# Designing a nanobody against a bacterial DUF559 protein

The target is a bacterial DUF559 domain-containing protein.

Target sequence: MPNTSNPALRAYAQKLRRNMTAEERRLWNGFLRSLPFTVNRQKVIGNFIVDFYCARARLVIELDGSQHYRKTGKAADHARDAFLNSLGLTVLRYSNLDINRNFTGVCADIARHLP

Starting nanobody, numbered sequentially along the chain: QVQLVESGGGLVQPGGSLRLSCAASGSVSLIISSGWYRQAPGKQRELVAHISYGGSTNYADSVKGRFTISRDNAKNTVYLQMNSLKPEDTAVYYCNEYPLGYDEDDPDDYFTEESWGQGTQVTVSS

Folding the sequences together gives this model.
Amino acid sequence: MPNTSNPALRAYAQKLRRNMTAEERRLWNGFLRSLPFTVNRQKVIGNFIVDFYCARARLVIELDGSQHYRKTGKAADHARDAFLNSLGLTVLRYSNLDINRNFTGVCADIARHLP
Amino acid sequence: QVQLVESGGGLVQPGGSLRLSCAASGSVSLIISSGWYRQAPGKQRELVAHISYGGSTNYADSVKGRFTISRDNAKNTVYLQMNSLKPEDTAVYYCNEYPLGYDEDDPDDYFTEESWGQGTQVTVSS
């Protein structure tokens, strides 16, 4: 799903926004959507779709259980993170277990990166 | 539900000091950020001071060097120390916070919602 073909990538991002995992919904509805900063869901950046993006904080948030994470695997994570870091973005990554068993810790960790 | 209670306002002479407090209570897991705003009669509400979760602070130019915002996380309380007060500081002061709250009937159901205090009057007059 390379960014260069783009109708497919944009369509896939839209599908992901309509079909968020339970952990994505929990983080979105319980925390991210109500922040005083715009947070985009399933944002296309380069050739990648990231779970959450906050431009104001230059922050990407990734959940390991997301559909695009499962497709790309862990080896691809390094290249993805290196690309995002090269754009000046900070990448925070959390497991579904982090979301389900330590939600307040996840929120505190994200909050440390907010202006 | 999260409730914010301000205190510490009052009447003070120019050059005096006051310390405002804003205590958050209720079903609160943490406070993401806190701020103080003020509104004088006939004017728009303006930001006075803000403190992020990580401790970064921001002040209106008119109060820099005179006011200090701080937070006690153990007490869920934010403070505004106001020194060298001027008549122009006369206003109702409001605290504003973004708490991470939870539903008491389902404590795993978290939410964030902007909260405001009811305001405390500060009057600086001879």

All structures and binding outcomes here are computed predictions, not measurements.

## Candidate 1

Problem: The starting nanobody is the first parent sequence. In its CDR3 loop, tyrosine 98 to leucine is combined with threonine 112 to serine. Tyr98 rests on target Pro36, while Thr112 hydrogen-bonds to target Gly30 and Ser34 and packs against the latter. What happens?

Solution: The modelled interaction gets much weaker, with no reliable binding pose, so the parent sequence stays. Both side chains shrink, which may loosen the packing, but their effects cannot be separated.

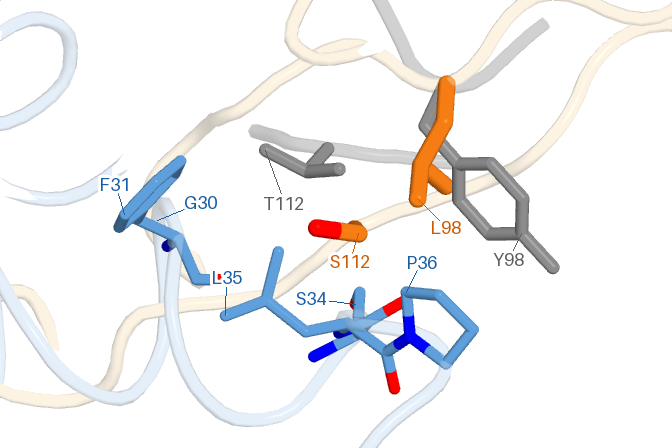
Tyrosine 98 to leucine and threonine 112 to serine, overlaid on the parent pose near Gly30, Ser34 and Pro36, with old side chains gray, new ones orange and target residues blue. Here and below, any dashes link polar atoms that lie close in one sampled model; some don't hold up in repeat predictions, and the text doesn't count them.

## Candidate 2

Problem: Nanobody Tyr98 lies against Pro36 in a target loop. What does tyrosine 98 to threonine do?

Solution: The modelled interaction is essentially unchanged, and the parent sequence is retained. Threonine still packs on Pro36, suggesting that this contact does not need an aromatic ring.

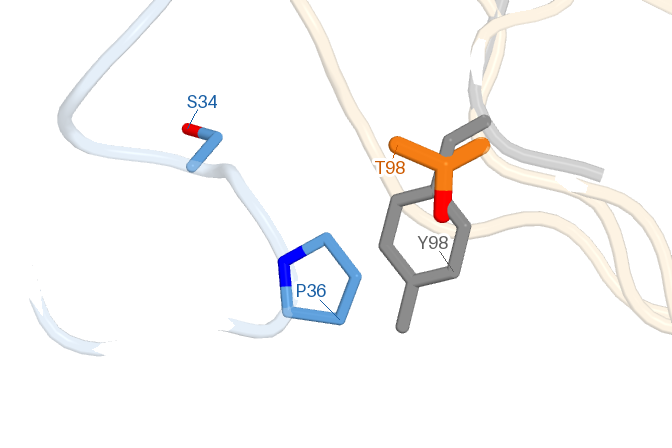
Tyrosine 98 to threonine, beside target Ser34 and Pro36.

## Candidate 3

Problem: This candidate pairs phenylalanine 111 to histidine with threonine 112 to valine in CDR3. Phe111 only grazes target Gly30, whereas Thr112 hydrogen-bonds to Gly30 and Ser34. How does the pair fare?

Solution: The pair is computed to be favorable, and both changes enter the parent sequence. His111 brushes target Asn29 and Gly30. Val112 keeps the backbone-to-backbone bond with Gly30, loses the other hydrogen bonds, and packs on target Phe31 as well as Ser34. Elsewhere, nanobody Tyr110 stops packing on target Arg26. The nonpolar valine may suit Phe31, or histidine may suit a partly exposed spot better than phenylalanine does.

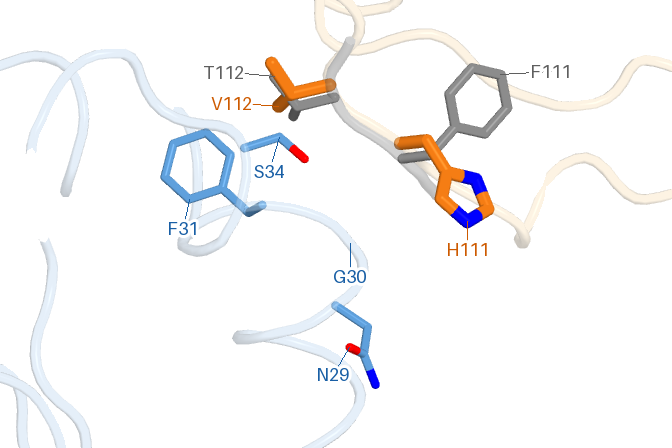
Phenylalanine 111 to histidine and threonine 112 to valine, with target Asn29, Gly30, Phe31 and Ser34.

## Candidate 4

Problem: Neither Ser56 in CDR2 nor Glu114 in CDR3 touches the target consistently. What follows from serine 56 to arginine plus glutamate 114 to lysine?

Solution: This candidate is far inferior by the score, has no dependable pose and is dropped. Both changes make the nanobody more positive, which might disfavor a target surface bearing arginines, but the contacts offer no explanation.

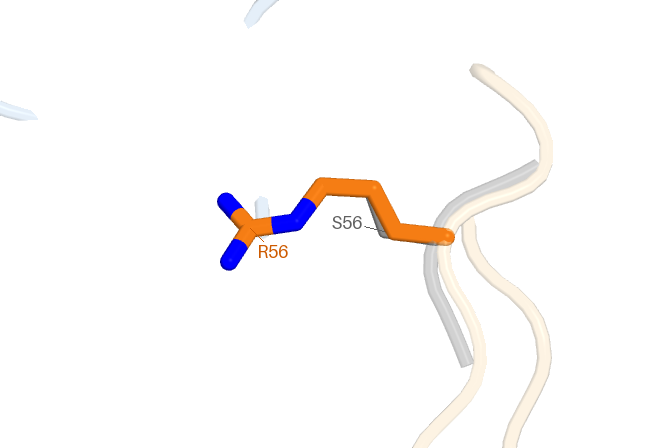
Serine 56 to arginine, overlaid on the parent pose, with no target residue close enough to draw.

## Candidate 5

Problem: What is the effect of serine 56 to arginine alone, given that this nanobody serine has no steady target partner?

Solution: Again the modelled interaction gets far weaker and no convincing pose emerges, so Ser56 stays. Arginine is therefore enough for a loss like that of candidate 4, leaving the effect of Lys114 unknown. Its charge or bulk may disturb CDR2, though no lost contact accounts for the result.

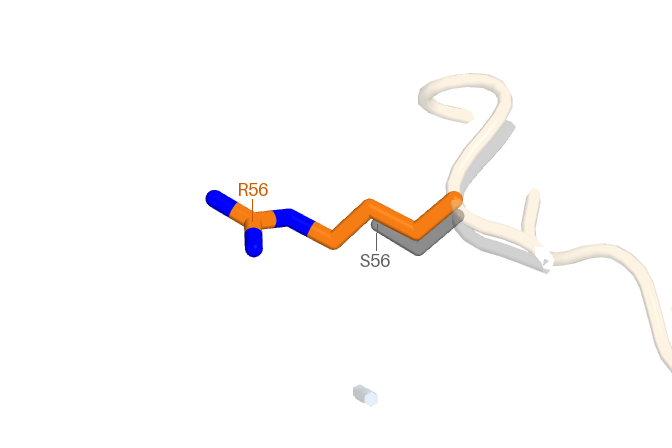
Serine 56 to arginine, superimposed on the parent pose, with no target residue within drawing range.

## Candidate 6

Problem: Tyr53 in CDR2 covers Ala108, Ala111 and Arg112 on a target helix, and Tyr98 in CDR3 meets target Pro36. How do tyrosine 53 to tryptophan and tyrosine 98 to isoleucine perform together?

Solution: The combination is computed to be highly unfavorable and is discarded, with no trustworthy pose. Since position 98 tolerates threonine, an oversized tryptophan against the helix is a plausible cause, but isoleucine cannot be ruled out.

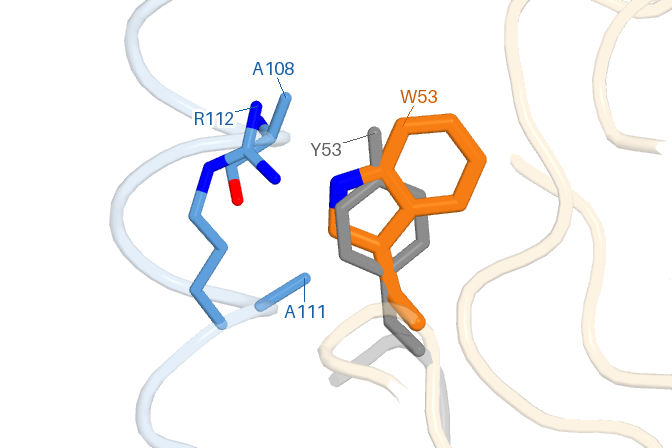
Tyrosine 53 to tryptophan, with target Ala108, Ala111 and Arg112.

## Candidate 7

Problem: Serine 52 to glutamate in CDR2 accompanies aspartate 108 to proline in CDR3. Ser52 skims target Leu114 and Pro115, and the backbone of Asp108 hydrogen-bonds to target Arg26. What is the result?

Solution: By the score, the candidate is greatly inferior. It lacks a reliable pose, and the parent sequence stands. Glutamate may crowd a charge against nonpolar residues, while proline may bend CDR3 away from Arg26. Either could be responsible.

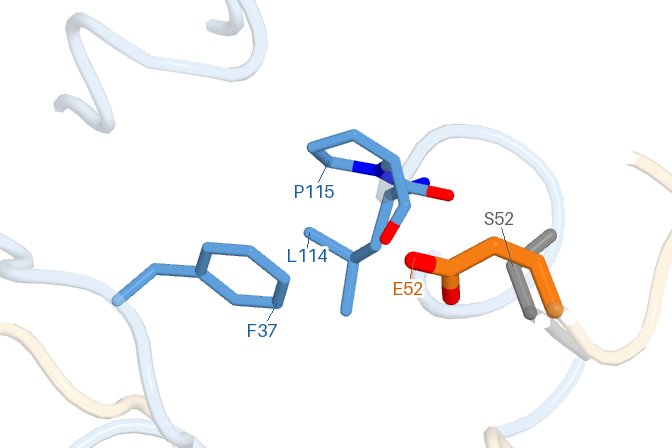
Serine 52 to glutamate, overlaid on the parent pose near target Phe37, Leu114 and Pro115.

## Candidate 8

Problem: Leu30 in CDR1 packs on target Ala108, and Leu100 in CDR3 on the neighboring Cys107. What comes of leucine 30 to isoleucine with leucine 100 to arginine?

Solution: The modelled interaction becomes much weaker, the pose is uncertain, and neither change is kept. Placing charged arginine against a largely nonpolar helix face looks costly, although isoleucine's different branching could also matter.

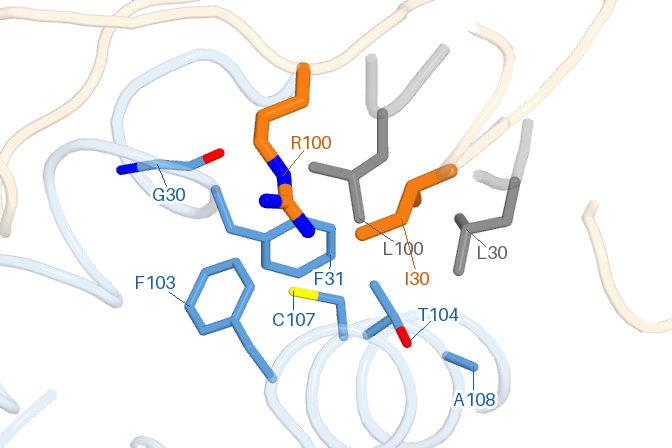
Leucine 30 to isoleucine and leucine 100 to arginine, overlaid on the parent pose near target Phe31, Cys107 and Ala108.

## Candidate 9

Problem: Tyr110 in CDR3 lies against Phe103 and Thr104 on the target helix. How does tyrosine 110 to glutamine fare?

Solution: This single change is computed to be strongly unfavorable, leaving no credible pose, so Tyr110 remains. Flexible, polar glutamine probably cannot replace the broad surface that an aromatic ring offers to Phe103.

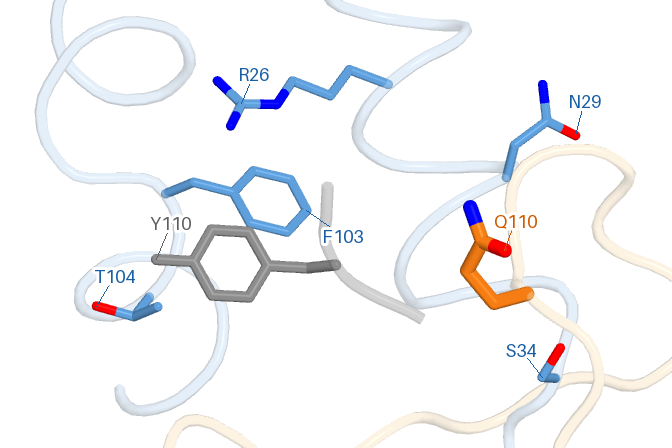
Tyrosine 110 to glutamine, overlaid on the parent pose near target Arg26, Phe103 and Thr104.

## Candidate 10

Problem: Pro99 sits in CDR3 between Tyr98 and Leu100 and makes no lasting target contact. What does proline 99 to isoleucine do?

Solution: The modelled interaction gets stronger, and Ile99 joins the parent sequence. Isoleucine makes no lasting contact either, so the contacts do not explain the gain. Removing proline's backbone constraint may let the loop position its neighbors better.

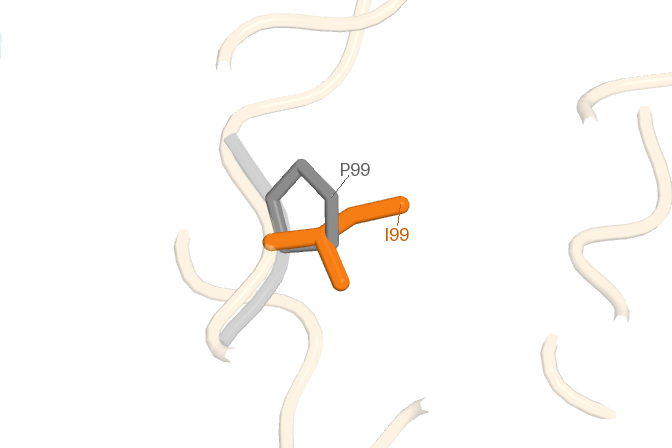
Proline 99 to isoleucine, with no target residue near enough to draw.

## Candidate 11

Problem: Nanobody Leu100 now packs on target Thr104 and Cys107, and Tyr110 on target Phe103 and Thr104. What happens with leucine 100 to arginine and tyrosine 110 to arginine?

Solution: Far inferior by the score and without a dependable pose, this candidate is set aside. Two charged side chains replace residues covering a mostly nonpolar patch, and burying them is probably costly. This fits candidates 8 and 9, though neither arginine is tested alone.

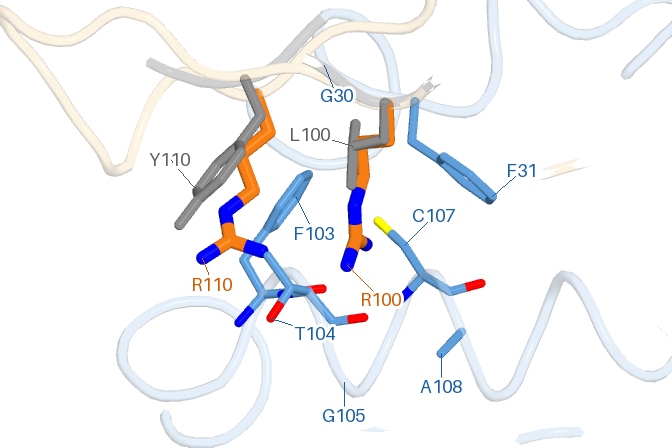
Leucine 100 to arginine and tyrosine 110 to arginine, overlaid on the parent pose near target Phe103, Thr104 and Cys107.

## Candidate 12

Problem: Ile32 in CDR1 nestles against target Phe31 and Leu35. What is the effect of isoleucine 32 to phenylalanine?

Solution: The change is computed to be unfavorable, and Ile32 is retained. Phenylalanine touches the same two residues, so the contacts alone do not explain the loss. Its larger, flat ring may fit this hydrophobic spot less snugly.

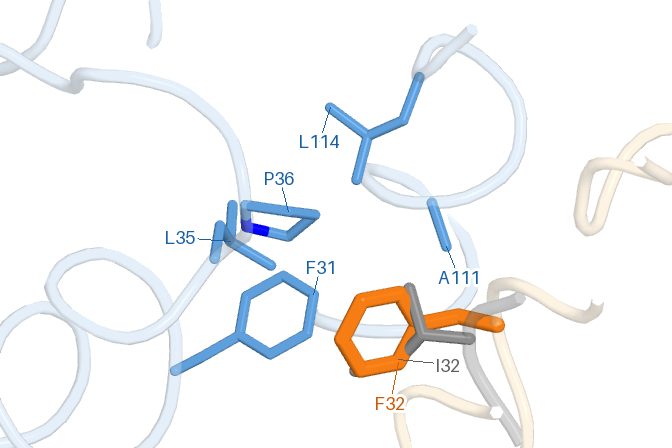
Isoleucine 32 to phenylalanine, with target Phe31, Leu35 and Pro36.

## Candidate 13

Problem: Nanobody Val112 packs on target Phe31 and Ser34 and shares a backbone hydrogen bond with Gly30. What does the reversal, valine 112 to threonine, do?

Solution: The two are about level by the score, and the parent sequence keeps valine. Threonine preserves the backbone bond and Ser34 packing, but trades the Phe31 contact for a side-chain hydrogen bond to the Gly30 backbone. These similarly shaped residues seem interchangeable, hinting that His111 contributes to the gain in candidate 3, although that comparison predates Ile99.

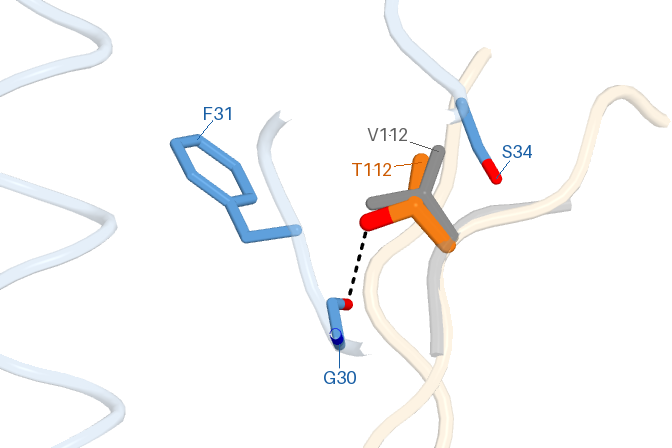
Valine 112 to threonine, with target Gly30, Phe31 and Ser34.

## Candidate 14

Problem: Nanobody Tyr53 spans target Ala108, Ala111 and Arg112. How does tyrosine 53 to methionine compare?

Solution: The modelled interaction gets weaker, so tyrosine stays. Methionine reaches all three residues, but its flexible chain probably covers the small alanines and the arginine's stem less well than a flat ring does.

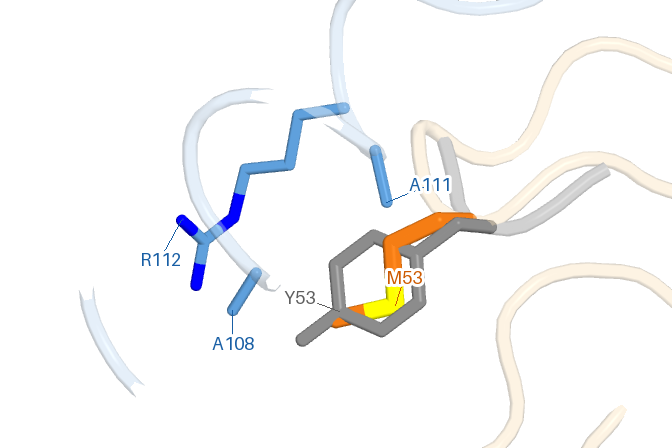
Tyrosine 53 to methionine, with target Ala108, Ala111 and Arg112.

## Candidate 15

Problem: With nanobody Tyr53 still resting on target Ala108, Ala111 and Arg112, what follows from tyrosine 53 to aspartate?

Solution: Aspartate is computed to be very unfavorable, yields no reliable pose and is not adopted. It could in principle pair with Arg112, but it is short and would bring a charge against the alanines. Nonpolar coverage appears to matter more here than charge pairing.

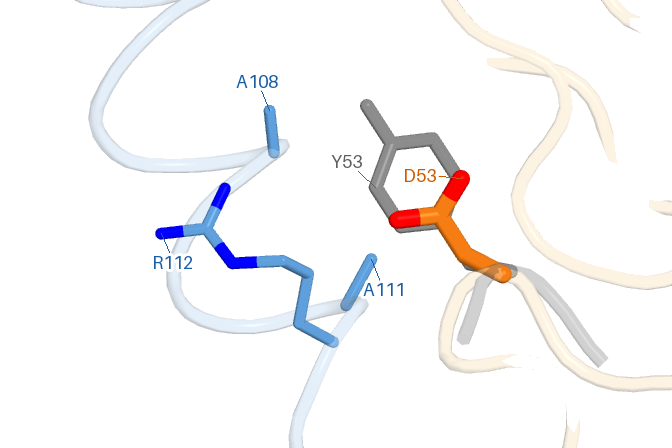
Tyrosine 53 to aspartate, with target Ala108, Ala111 and Arg112.

## Candidate 16

Problem: Ser29 in CDR1 lightly touches target Thr104, and Ser52 in CDR2 grazes target Leu114 and Pro115. What results from serine 29 to leucine with serine 52 to threonine?

Solution: The candidate is inferior by the score, and both serines stay. Leu29 still only brushes Thr104, while Thr52 hydrogen-bonds to the Leu114 backbone and packs on Pro115. Nanobody Tyr110 regains target Arg26 but loses Thr104. The added bulk may shift the pose enough to outweigh the new contacts, though neither change can be singled out.

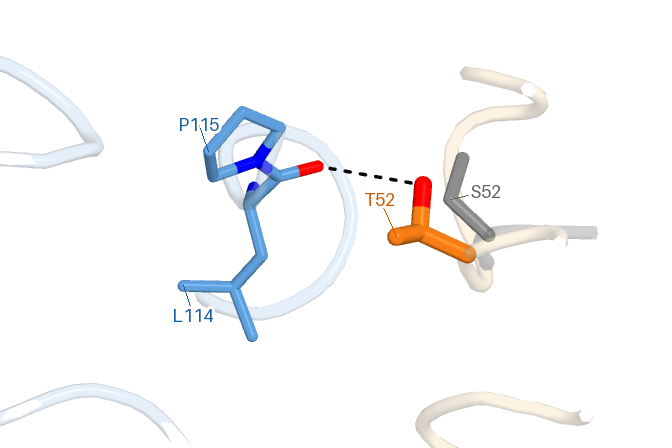
Serine 52 to threonine, with target Leu114 and Pro115.

## What the predictions favor

The best design is candidate 10, which carries proline 99 to isoleucine, phenylalanine 111 to histidine and threonine 112 to valine. It is far superior to the starting nanobody by the score, and its interface is predicted with confidence.

Final sequence: QVQLVESGGGLVQPGGSLRLSCAASGSVSLIISSGWYRQAPGKQRELVAHISYGGSTNYADSVKGRFTISRDNAKNTVYLQMNSLKPEDTAVYYCNEYILGYDEDDPDDYHVEESWGQGTQVTVSS

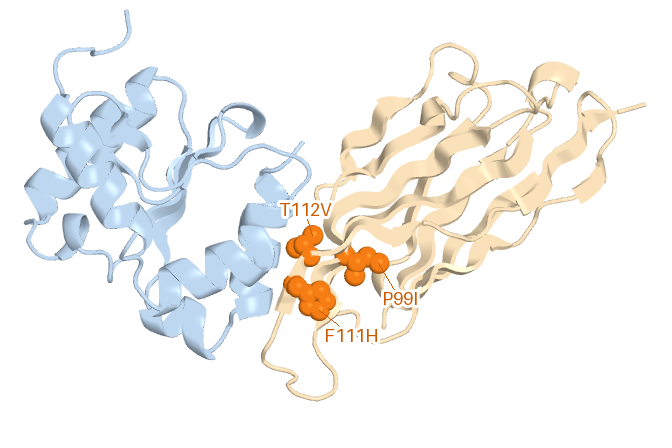
The final complex, with the target pale blue, the nanobody pale orange and side chains that differ from the start as orange spheres.

The predictions favor closely fitted, mostly nonpolar coverage of the target's helices. Aromatic side chains suit nanobody positions 53 and 110, with Tyr53 over target Ala108, Ala111 and Arg112, and Tyr110 against Phe103 and Thr104. Aliphatic residues fill in around them: Leu30 on target Cys107 and Ala108, Leu100 on Thr104 and Cys107, and Ile32 on Phe31 and Leu35.

CDR3 adds backbone hydrogen bonds from position 108 to target Arg26 and from position 112 to target Gly30. Valine or threonine serves at 112, alongside His111, and tyrosine or threonine at 98 can meet target Pro36. Isoleucine is preferred over proline at 99, despite making no steady contact.

The predictions disfavor methionine or aspartate at 53, glutamine at 110, phenylalanine at 32 and arginine at 56. Arginine at 100 and larger residues at 52 also look risky, though they appear only in paired changes.